# Replacements in an antibody against a Chloroflexota ABM domain-containing protein

The target is an ABM domain-containing protein from unclassified Chloroflexota.

Target sequence: MPRIVVTAAVKDVEAWLKFKPELIAQMSAVASDGTSYVAMDGSNRVASTWDVPDMEAFQAAQTAASAEMAEAMERYGMIPPATVYIEK

Starting Fv, with heavy (HC) and light (LC) chains each numbered sequentially: VH: QVQLKESGPGLVQPSQTLSLTCTVSGFSLTSYTVNWVRQATGRGLEWMGGVWADGYEQYNSALKSRLTITRDTSKSQVFLKMHSLQSEDTATYYCAREGILGFLAYQYIDAWGQGTTVTVSS VL: DIQMTQSPASLSASLGETVTIECRASEDIYGWLAWYQQKPGKSPQLLIYNKNVLETGVPSRFSGSGSGTQYSLKINSLQSEDVASYFCQHALYQPLTFGGGTKLELK

Predicted starting complex, target first:
């Protein structure tokens, strides 16, 4: 099952971690097994990993729901943009 | 209104260093990735590198040894320095903004500068 | 790195014709593809992103399609203002790479 890594900067790492359940809900149609990571250097950079069984469906869902996702991420203090890495 | 404007010398001698400035308006450098892309006359587009919203810099591996991209977010400026110019570096140089779809950085370019032509004369 | 191959390199067509430009990626890009239009003497402009979504202000006679490694740009009912070079670009991961371009001219 393909996995992705999503990286971003946040305004407050603790606040970002508290909103993980909402992020999981926002991703739930196209991604599962979300796991969160913080930077060991103490910076405001964060990462998450996800199983994405259908990358084209993931791309289409992000296109269709982009305004909703942007509003949710602003509430979490995420600093756009997030970067997506794919498994090779 | 989103704008990007490139400035710098139009003529440079071989082996010299190119210094270009991209001045942006209508958006914050802390929110968008800005890239440099060049185009030799009548040829394709070549991505040179960019600086992400958070300040992370990425470079085309073919150019990385002689290329530095930096920015000053308070002046809304992105800079390009490229050492050891040769005639094949003659091109139009663009600064270009990556778009955001929802929250994700899509590495497509939704705004281009007008470009600045740099000629490396021998 | 993902290589982008574009065909044809040049194309002549008459007003009102439908034209198709092809773009091939060296590996699956899952629809993460953009098309740019560059009119003579101008900078490129985003035309289509995510393989088939038109950028704001782009006429509906432009459309994109494809999946996997094969993508197409279609221009229905060619107009004189469509004379330009067209470039595809994958948006999956760094480095960004562009197709070699297709120069479209009127007959």
């Amino acid at each position: 099952m393909p996995r992705i890594v999503v990286t971003a900067a946040v305004k407050d790492v603790e606040a970002w971690l508290k909103f993980k359940p909402e992020l999981i809900a926002q991703m739930s149609a196209v991604a599962s097994d979300g796991t969160s990571y913080v930077a060991m250097d103490g910076s405001n950079r964060v990462a998450s990993t996800w199983d994405v069984p259908d990358m084209e469906a993931f791309q289409a869902a992000q296109t269709a729901a982009s305004a909703e996702m942007a509003e949710a991420m602003e509430r979490y203090g995420m600093i756009p943009p997030a970067t997506v890495y794919i498994e090779k | 209104q989103v704008q990007l404007k490139e400035s710098g010398p139009g003529l440079v001698q071989p082996s010299q260093t190119l210094s270009l400035t991209c001045t942006v308006s209508g958006f914050s450098l802390t929110s968008y990735t800005v890239n440099w892309v060049r185009q030799a006359t009548g040829r394709g587009l070549e991505w040179m590198g960019g600086v992400w919203a958070d300040g992370y810099e990425q470079y085309n591996s073919a150019l990385k040894s002689r290329l530095t991209i930096t920015r000053d977010t308070s002046k809304s400026q992105v800079f390009l320095k490229m050492h050891s110019l040769q005639s094949e570096d003659t091109a139009t140089y663009y600064c270009a903004r990556e778009g955001i779809l929802g929250f994700l950085a899509y590495q497509y370019i939704d705004a281009w500068g007008q470009g600045t032509t740099v000629t490396v004369s021998s | 790195d993902i290589q982008m191959t574009q065909s044809p390199a040049s194309l002549s067509a008459s007003l009102g014709e439908t034209v198709t430009i092809e773009c091939r990626a060296s590996e699956d890009i899952y629809g993460w593809l953009a098309w740019y239009q560059q009119k003579p003497g101008k900078s490129p402009q985003l035309l289509i992103y995510n393989k088939n979504v038109l950028e704001t202000g782009v006429p509906s006679r432009f459309s994109g399609s494809g999946s996997g490694t094969q993508y197409s740009l279609k221009i229905n009912s060619l107009q004189s203002e469509d004379v330009a070079s067209y470039f595809c670009q994958h948006a999956l991961y760094q480095p960004l790479t562009f197709g070699g371009g297709t120069k479209l001219e009127l007959k």

All structures, and all gains, losses and neutral effects, are computed estimates rather than measurements.

## CDR-H3 and CDR-L1

Compared with the starting design, the binder carrying HC F103W shows no change in predicted affinity. In CDR-H3, F103 packs against target M69, M73 and M78. Tryptophan trades M78 for A82 and keeps the backbone hydrogen bond to A82, so this hydrophobic patch appears to accept a larger ring without rewarding it.

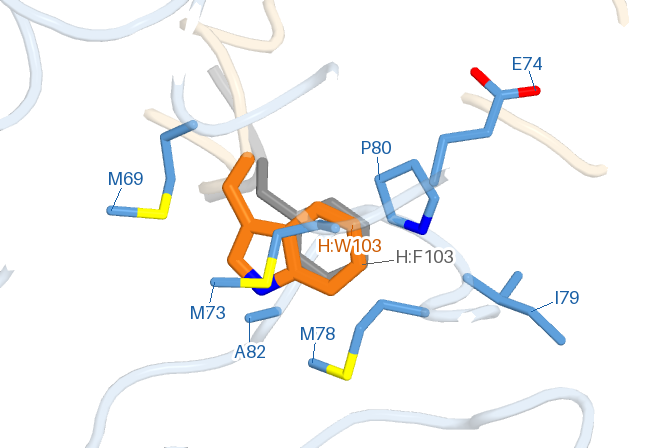
HC F103W near target M69, M73, M78 and A82, with the old side chain gray, the new one orange and target residues blue. Here and below, any dashes link polar atoms that lie close in one sampled model; the text follows the consensus of the predictions, so the two can differ.

The computed verdict on LC E27T is unchanged binding. This CDR-L1 glutamate forms a salt bridge with target K88, whereas threonine makes no stable contact. The charge pair seems dispensable.

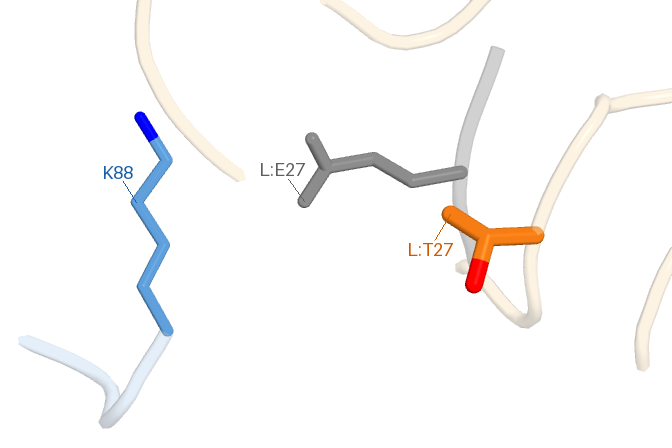
LC E27T with target K88.

The next step, LC W32Q, is predicted to hurt binding. The CDR-L1 tryptophan rests against target F58 and Q59, and with glutamine the complex cannot be modelled reliably. A flexible amide probably cannot supply the broad, flat surface that a ring presents to this helix.

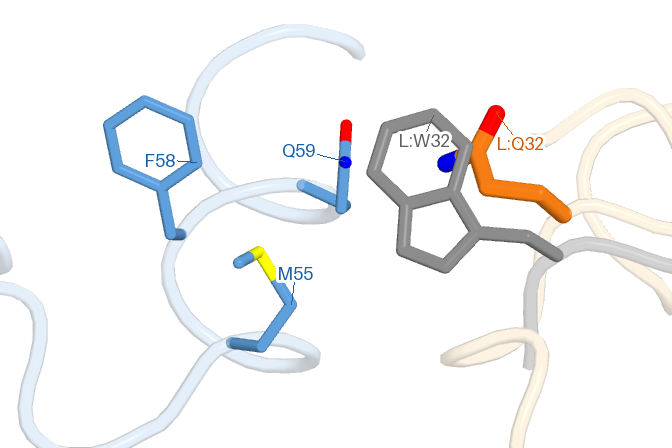
LC W32Q with target M55, F58 and Q59.

Relative to the working design, still the starting sequence, HC L101W leaves predicted affinity about the same. The CDR-H3 leucine lies against target T63 and S66. Tryptophan holds neither contact, although HC I100 gains one with target M73, which may compensate.

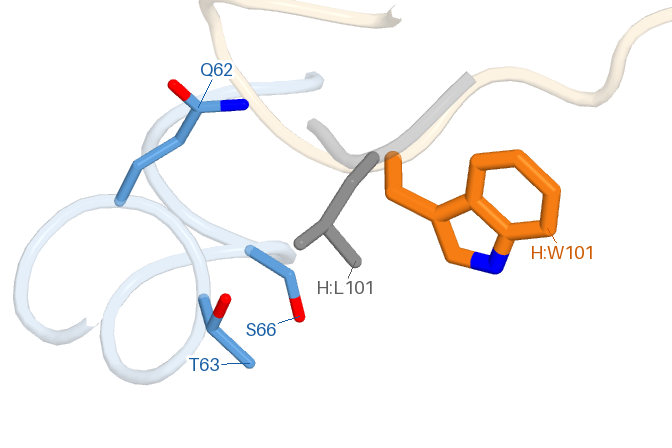
HC L101W with target Q62, T63 and S66.

For HC G102T, HC F103I and LC Y30L together, the prediction is reduced binding. Threonine adds packing on target Q62 and T63, but isoleucine gives up target M78 and the backbone bond to A82. In CDR-L1, leucine keeps target M55 and loses E56. The missing backbone bond may matter, though no replacement is isolated.

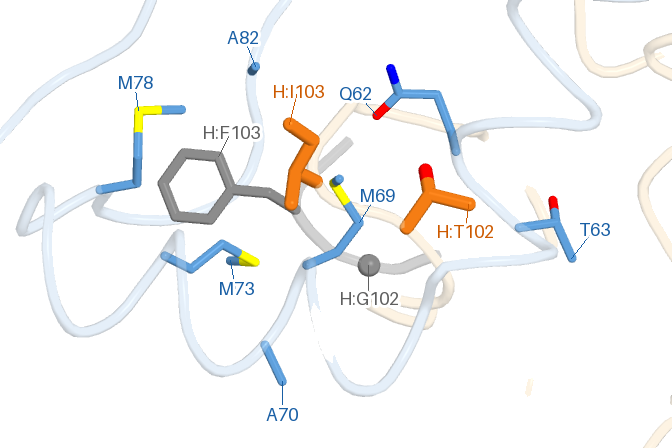
HC F103I and G102T with target Q62, T63, M69, M73, M78 and A82.

HC F103S is not expected to change binding. Serine retains only target M73 among the ring's packing partners, yet it preserves the backbone bond to A82. With tryptophan also tolerated, the main chain here may matter more than side-chain size.

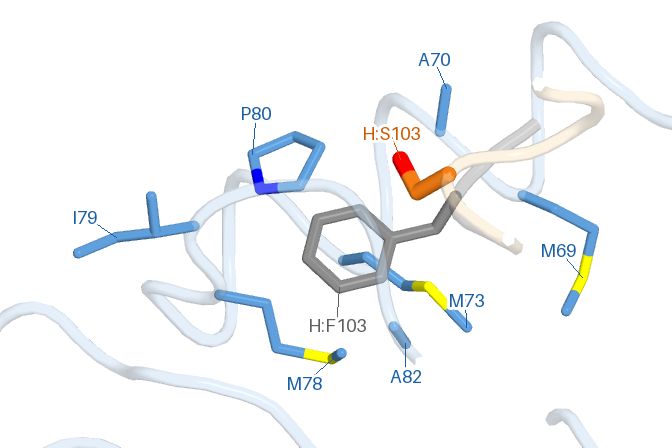
HC F103S with target M69, M73, M78 and A82.

## The surrounding loops of both chains

Against the working design, the binder with HC S31Y, LC W32V and LC L92K shows a large loss of predicted affinity. Originally, HC S31 grazes target P80 and P81, LC W32 covers target F58 and Q59, and LC L92 in CDR-L3 meets target I86. No reliable complex emerges. Losing the ring and placing a charge beside isoleucine are both plausible causes.

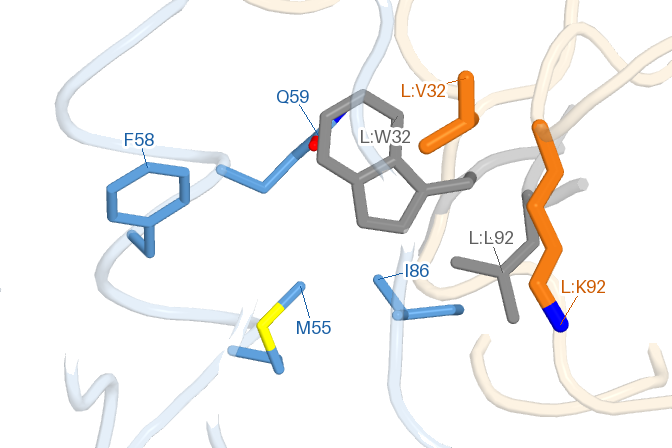
LC W32V and L92K with target M55, F58, Q59 and I86.

The computed result for HC D54M, LC E27Y and LC G31N is sharply reduced binding. HC D54 only brushes target A9 and R45, LC E27 pairs with target K88, and the LC G31 backbone bonds to target Q59. The new arrangement is uncertain. Since the salt bridge was dispensable earlier, crowding at the glycine is one possible explanation.

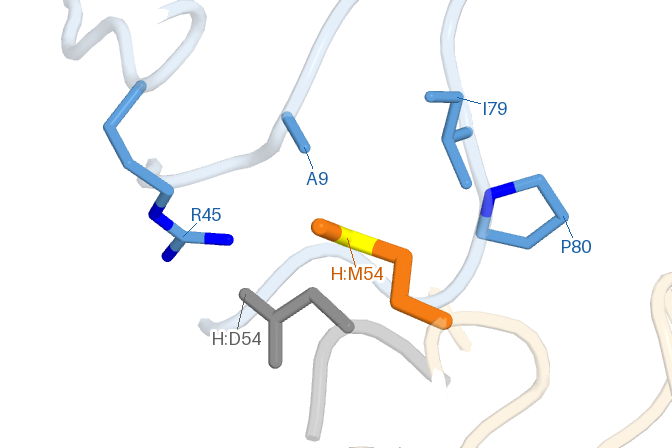
HC D54M with target A9, R45, I79 and P80.

Combining HC W52R, LC Y30F and LC G31D is predicted to hurt binding badly. The original residues contact target T83, M55 with E56, and Q59, respectively, and the variant has no dependable binding geometry. Aspartate may be repelled by nearby target E56, but its effect cannot be separated from the others.

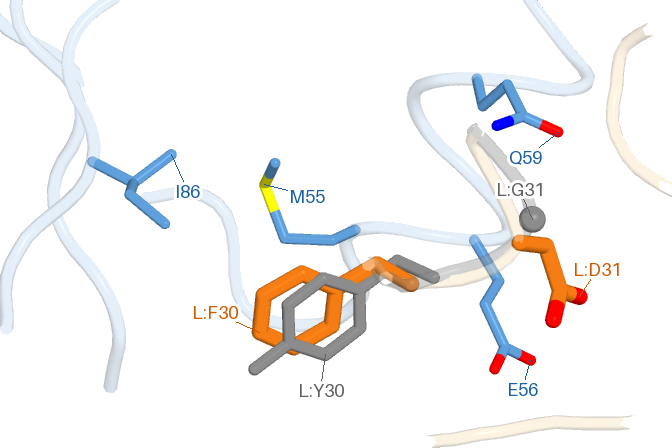
LC Y30F and G31D with target M55, E56, Q59 and I86.

Compared with the working design, the binder carrying HC W52E, LC W32Y and LC V53F gains predicted affinity. In CDR-H2, glutamate abandons the contact with target T83. Tyrosine keeps a ring on target Q59 but releases F58, and in CDR-L2 phenylalanine packs on target T63, which valine hardly reaches. Better coverage of the helix may explain the gain, although the credit belongs to the set. All three are carried forward.

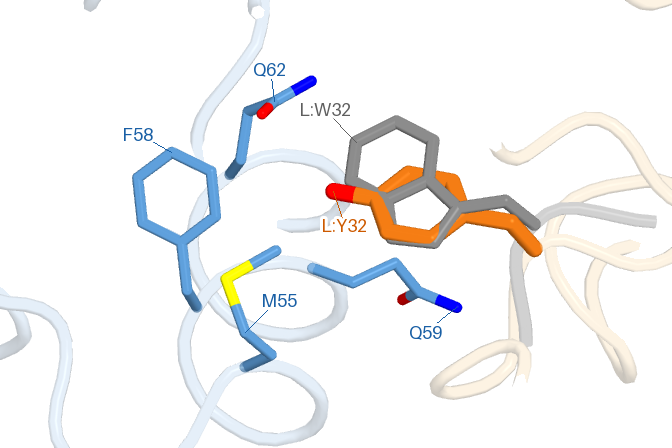
LC W32Y with target M55, F58, Q59 and Q62.

## Loops facing the target helices

The verdict on LC G31D, Y32L and L92F is much weaker predicted binding. These replace residues contacting target Q59 (LC G31 and Y32) and I86 (LC L92), and no trustworthy model results. The set repeats two suspect features, an acid near target E56 and a nonaromatic residue at LC 32.

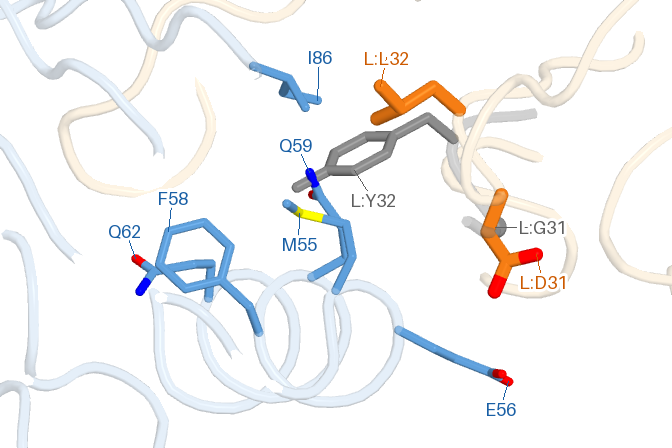
LC Y32L and G31D with target M55, E56, F58, Q59, Q62 and I86.

HC G102E is expected to hurt binding. The CDR-H3 glycine skims target S66 and A70, while glutamate packs against S66 and A67. Neither offers a countercharge, so shielding the acid from water may cost more than the packing returns. LC D28 also comes close to the similarly charged target E56.

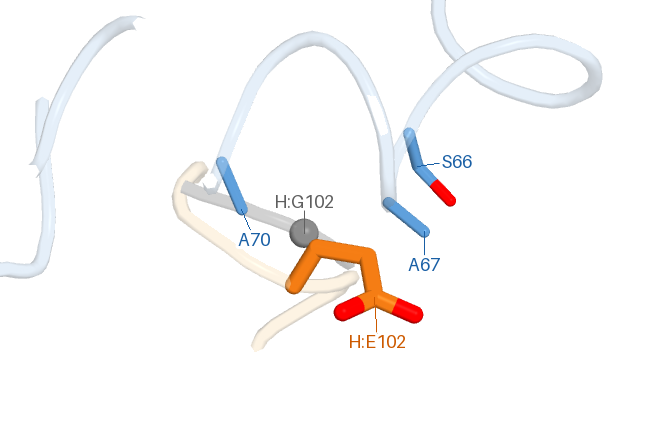
HC G102E with target S66, A67 and A70.

Relative to the working design, HC A53N with LC Y30F and Y93W lowers predicted affinity. In CDR-H2, asparagine reaches target P81, where alanine has no lasting contact. Phenylalanine adds target E56 to M55, and the CDR-L3 tryptophan retains target I86 and K88. These contacts do not explain the loss.

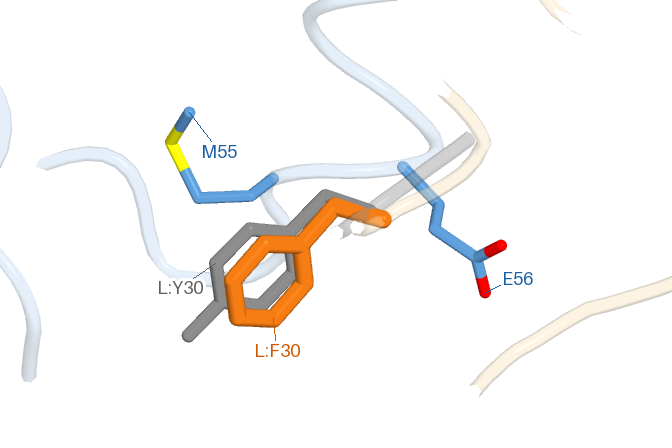
LC Y30F with target M55 and E56.

For HC F103Q with LC Y30T and G31A, the computed verdict is greatly reduced binding. Glutamine loses target M78 but bonds to the A70 backbone and keeps the A82 backbone bond. Threonine still meets target M55, and alanine adds packing on target E56. Because serine is tolerated at HC 103, polarity alone is an unlikely cause, and the CDR-L1 replacements may contribute.

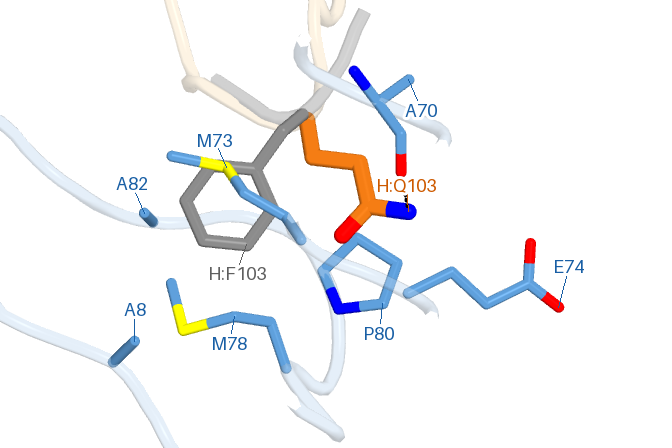
HC F103Q with target A70, M73, M78, P80 and A82.

Together, LC Y30A, Y49M and Y93F are predicted to weaken binding substantially. Alanine keeps target M55 and adds E56, methionine loses the framework tyrosine's faint contact with target T63, and phenylalanine holds target I86 but not K88. LC D28 again approaches target E56. The loss of three tyrosines' bulk or hydroxyls may be responsible.

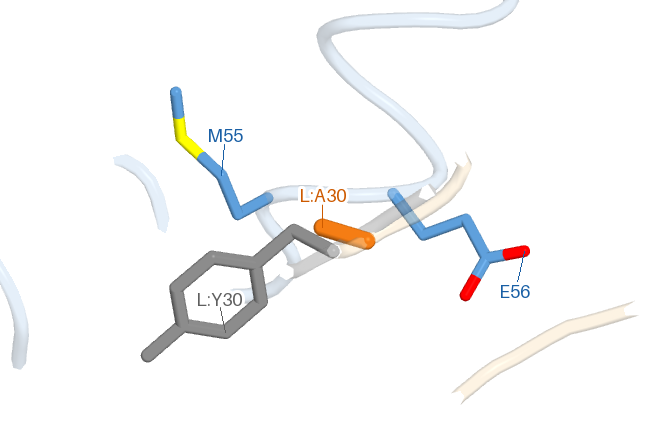
LC Y30A with target M55 and E56.

## CDR-H3 and its neighbors

In comparison with the working design, the binder carrying HC Y106Q shows a gain in predicted affinity. Neither residue has a stable target contact, and LC G31 loses its backbone bond to target Q59. The contacts do not account for the gain, which may arise indirectly through the shape of CDR-H3. The replacement is retained.

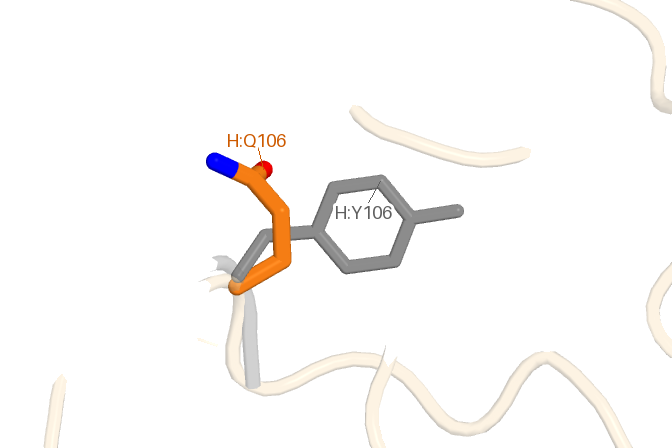
HC Y106Q, with no target residue close enough to draw.

The computed verdict on HC E98P, L104V and A105Q is improved binding. Position 98 has no steady target contact before or after. Valine only grazes target A82 and V84, where leucine packs on both and on Q62. Glutamine loses target P81 but keeps the backbone bond to A82. With packing reduced, a stiffer loop due to proline is one untested explanation. All three join the working design.

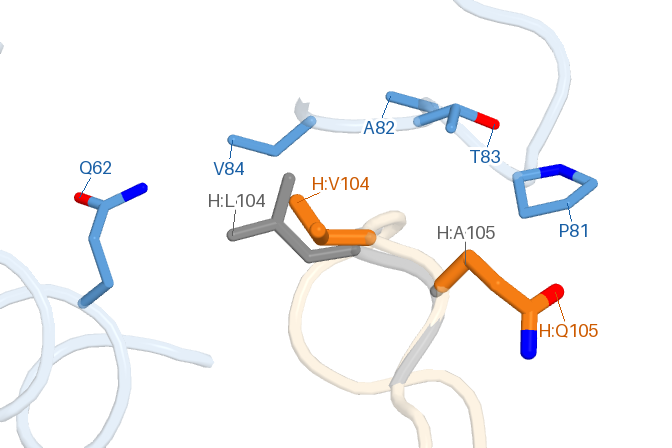
HC A105Q and L104V with target Q62, P81, A82 and V84.

HC L101V, HC F103L and LC G31R are together expected to hurt binding. Valine loses target S66 but gains a backbone bond to Q62, and leucine keeps most of the ring's contacts except target E74. Arginine adds packing on target E56 and A60 and hydrogen bonds to Q59. However, LC K51 loses its salt bridge to target E56 and LC Y30 its backbone bond to target Q59, which may outweigh the additions.

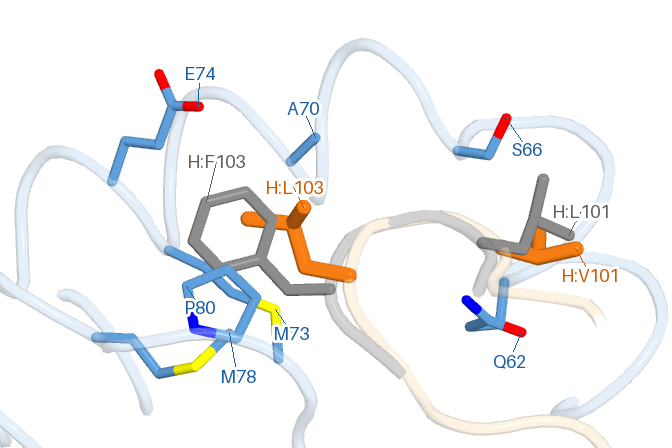
HC F103L and L101V with target Q62, S66, A70, M73, E74 and M78.

## The final interface

The best design carries HC W52E, E98P, L104V, A105Q and Y106Q with LC W32Y and V53F. Its predicted binding is far better than that of the start, and its interface is modelled with confidence.

Final sequence: VH: QVQLKESGPGLVQPSQTLSLTCTVSGFSLTSYTVNWVRQATGRGLEWMGGVEADGYEQYNSALKSRLTITRDTSKSQVFLKMHSLQSEDTATYYCARPGILGFVQQQYIDAWGQGTTVTVSS VL: DIQMTQSPASLSASLGETVTIECRASEDIYGYLAWYQQKPGKSPQLLIYNKNFLETGVPSRFSGSGSGTQYSLKINSLQSEDVASYFCQHALYQPLTFGGGTKLELK

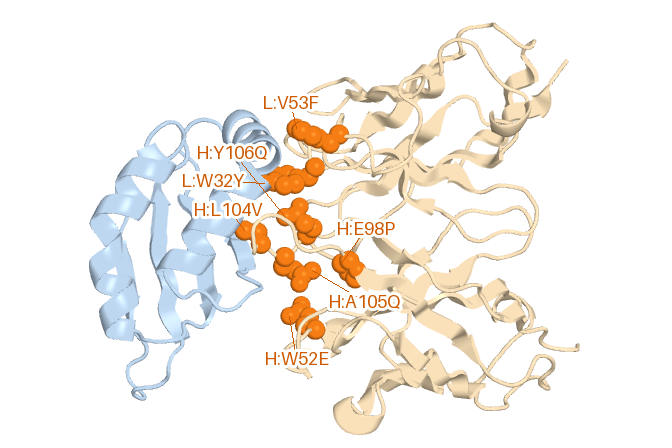
The final complex, with the target pale blue, the binder pale orange and side chains that differ from the start as orange spheres.

The predictions favor a CDR-H3 whose backbone bonds to target A82 through HC 103 and 105. HC F103 covers target M73 and M78, although tryptophan and serine are tolerated there, while HC I100 and L101 supply nonpolar packing on target P81 and T63. Glycine is preferred to glutamate at HC 102, and glutamine to tyrosine at HC 106.

On the light chain, the favored pattern is aromatic: LC Y30 on target M55, Y32 on Q59, Y49 and F53 on T63, and Y93 on I86. Polar contacts complete it, with LC K51 pairing with target E56 and LC N50 bonding to target T63. The LC E27 salt bridge appears optional.

The predictions argue against removing the ring at LC 32 or adding acid at HC 102. Every variant altering LC Y30, G31, L92 or Y93 also fares worse, though always alongside other replacements, so keeping them is a cautious choice. Extra contacts alone are a poor guide to predicted binding against this target.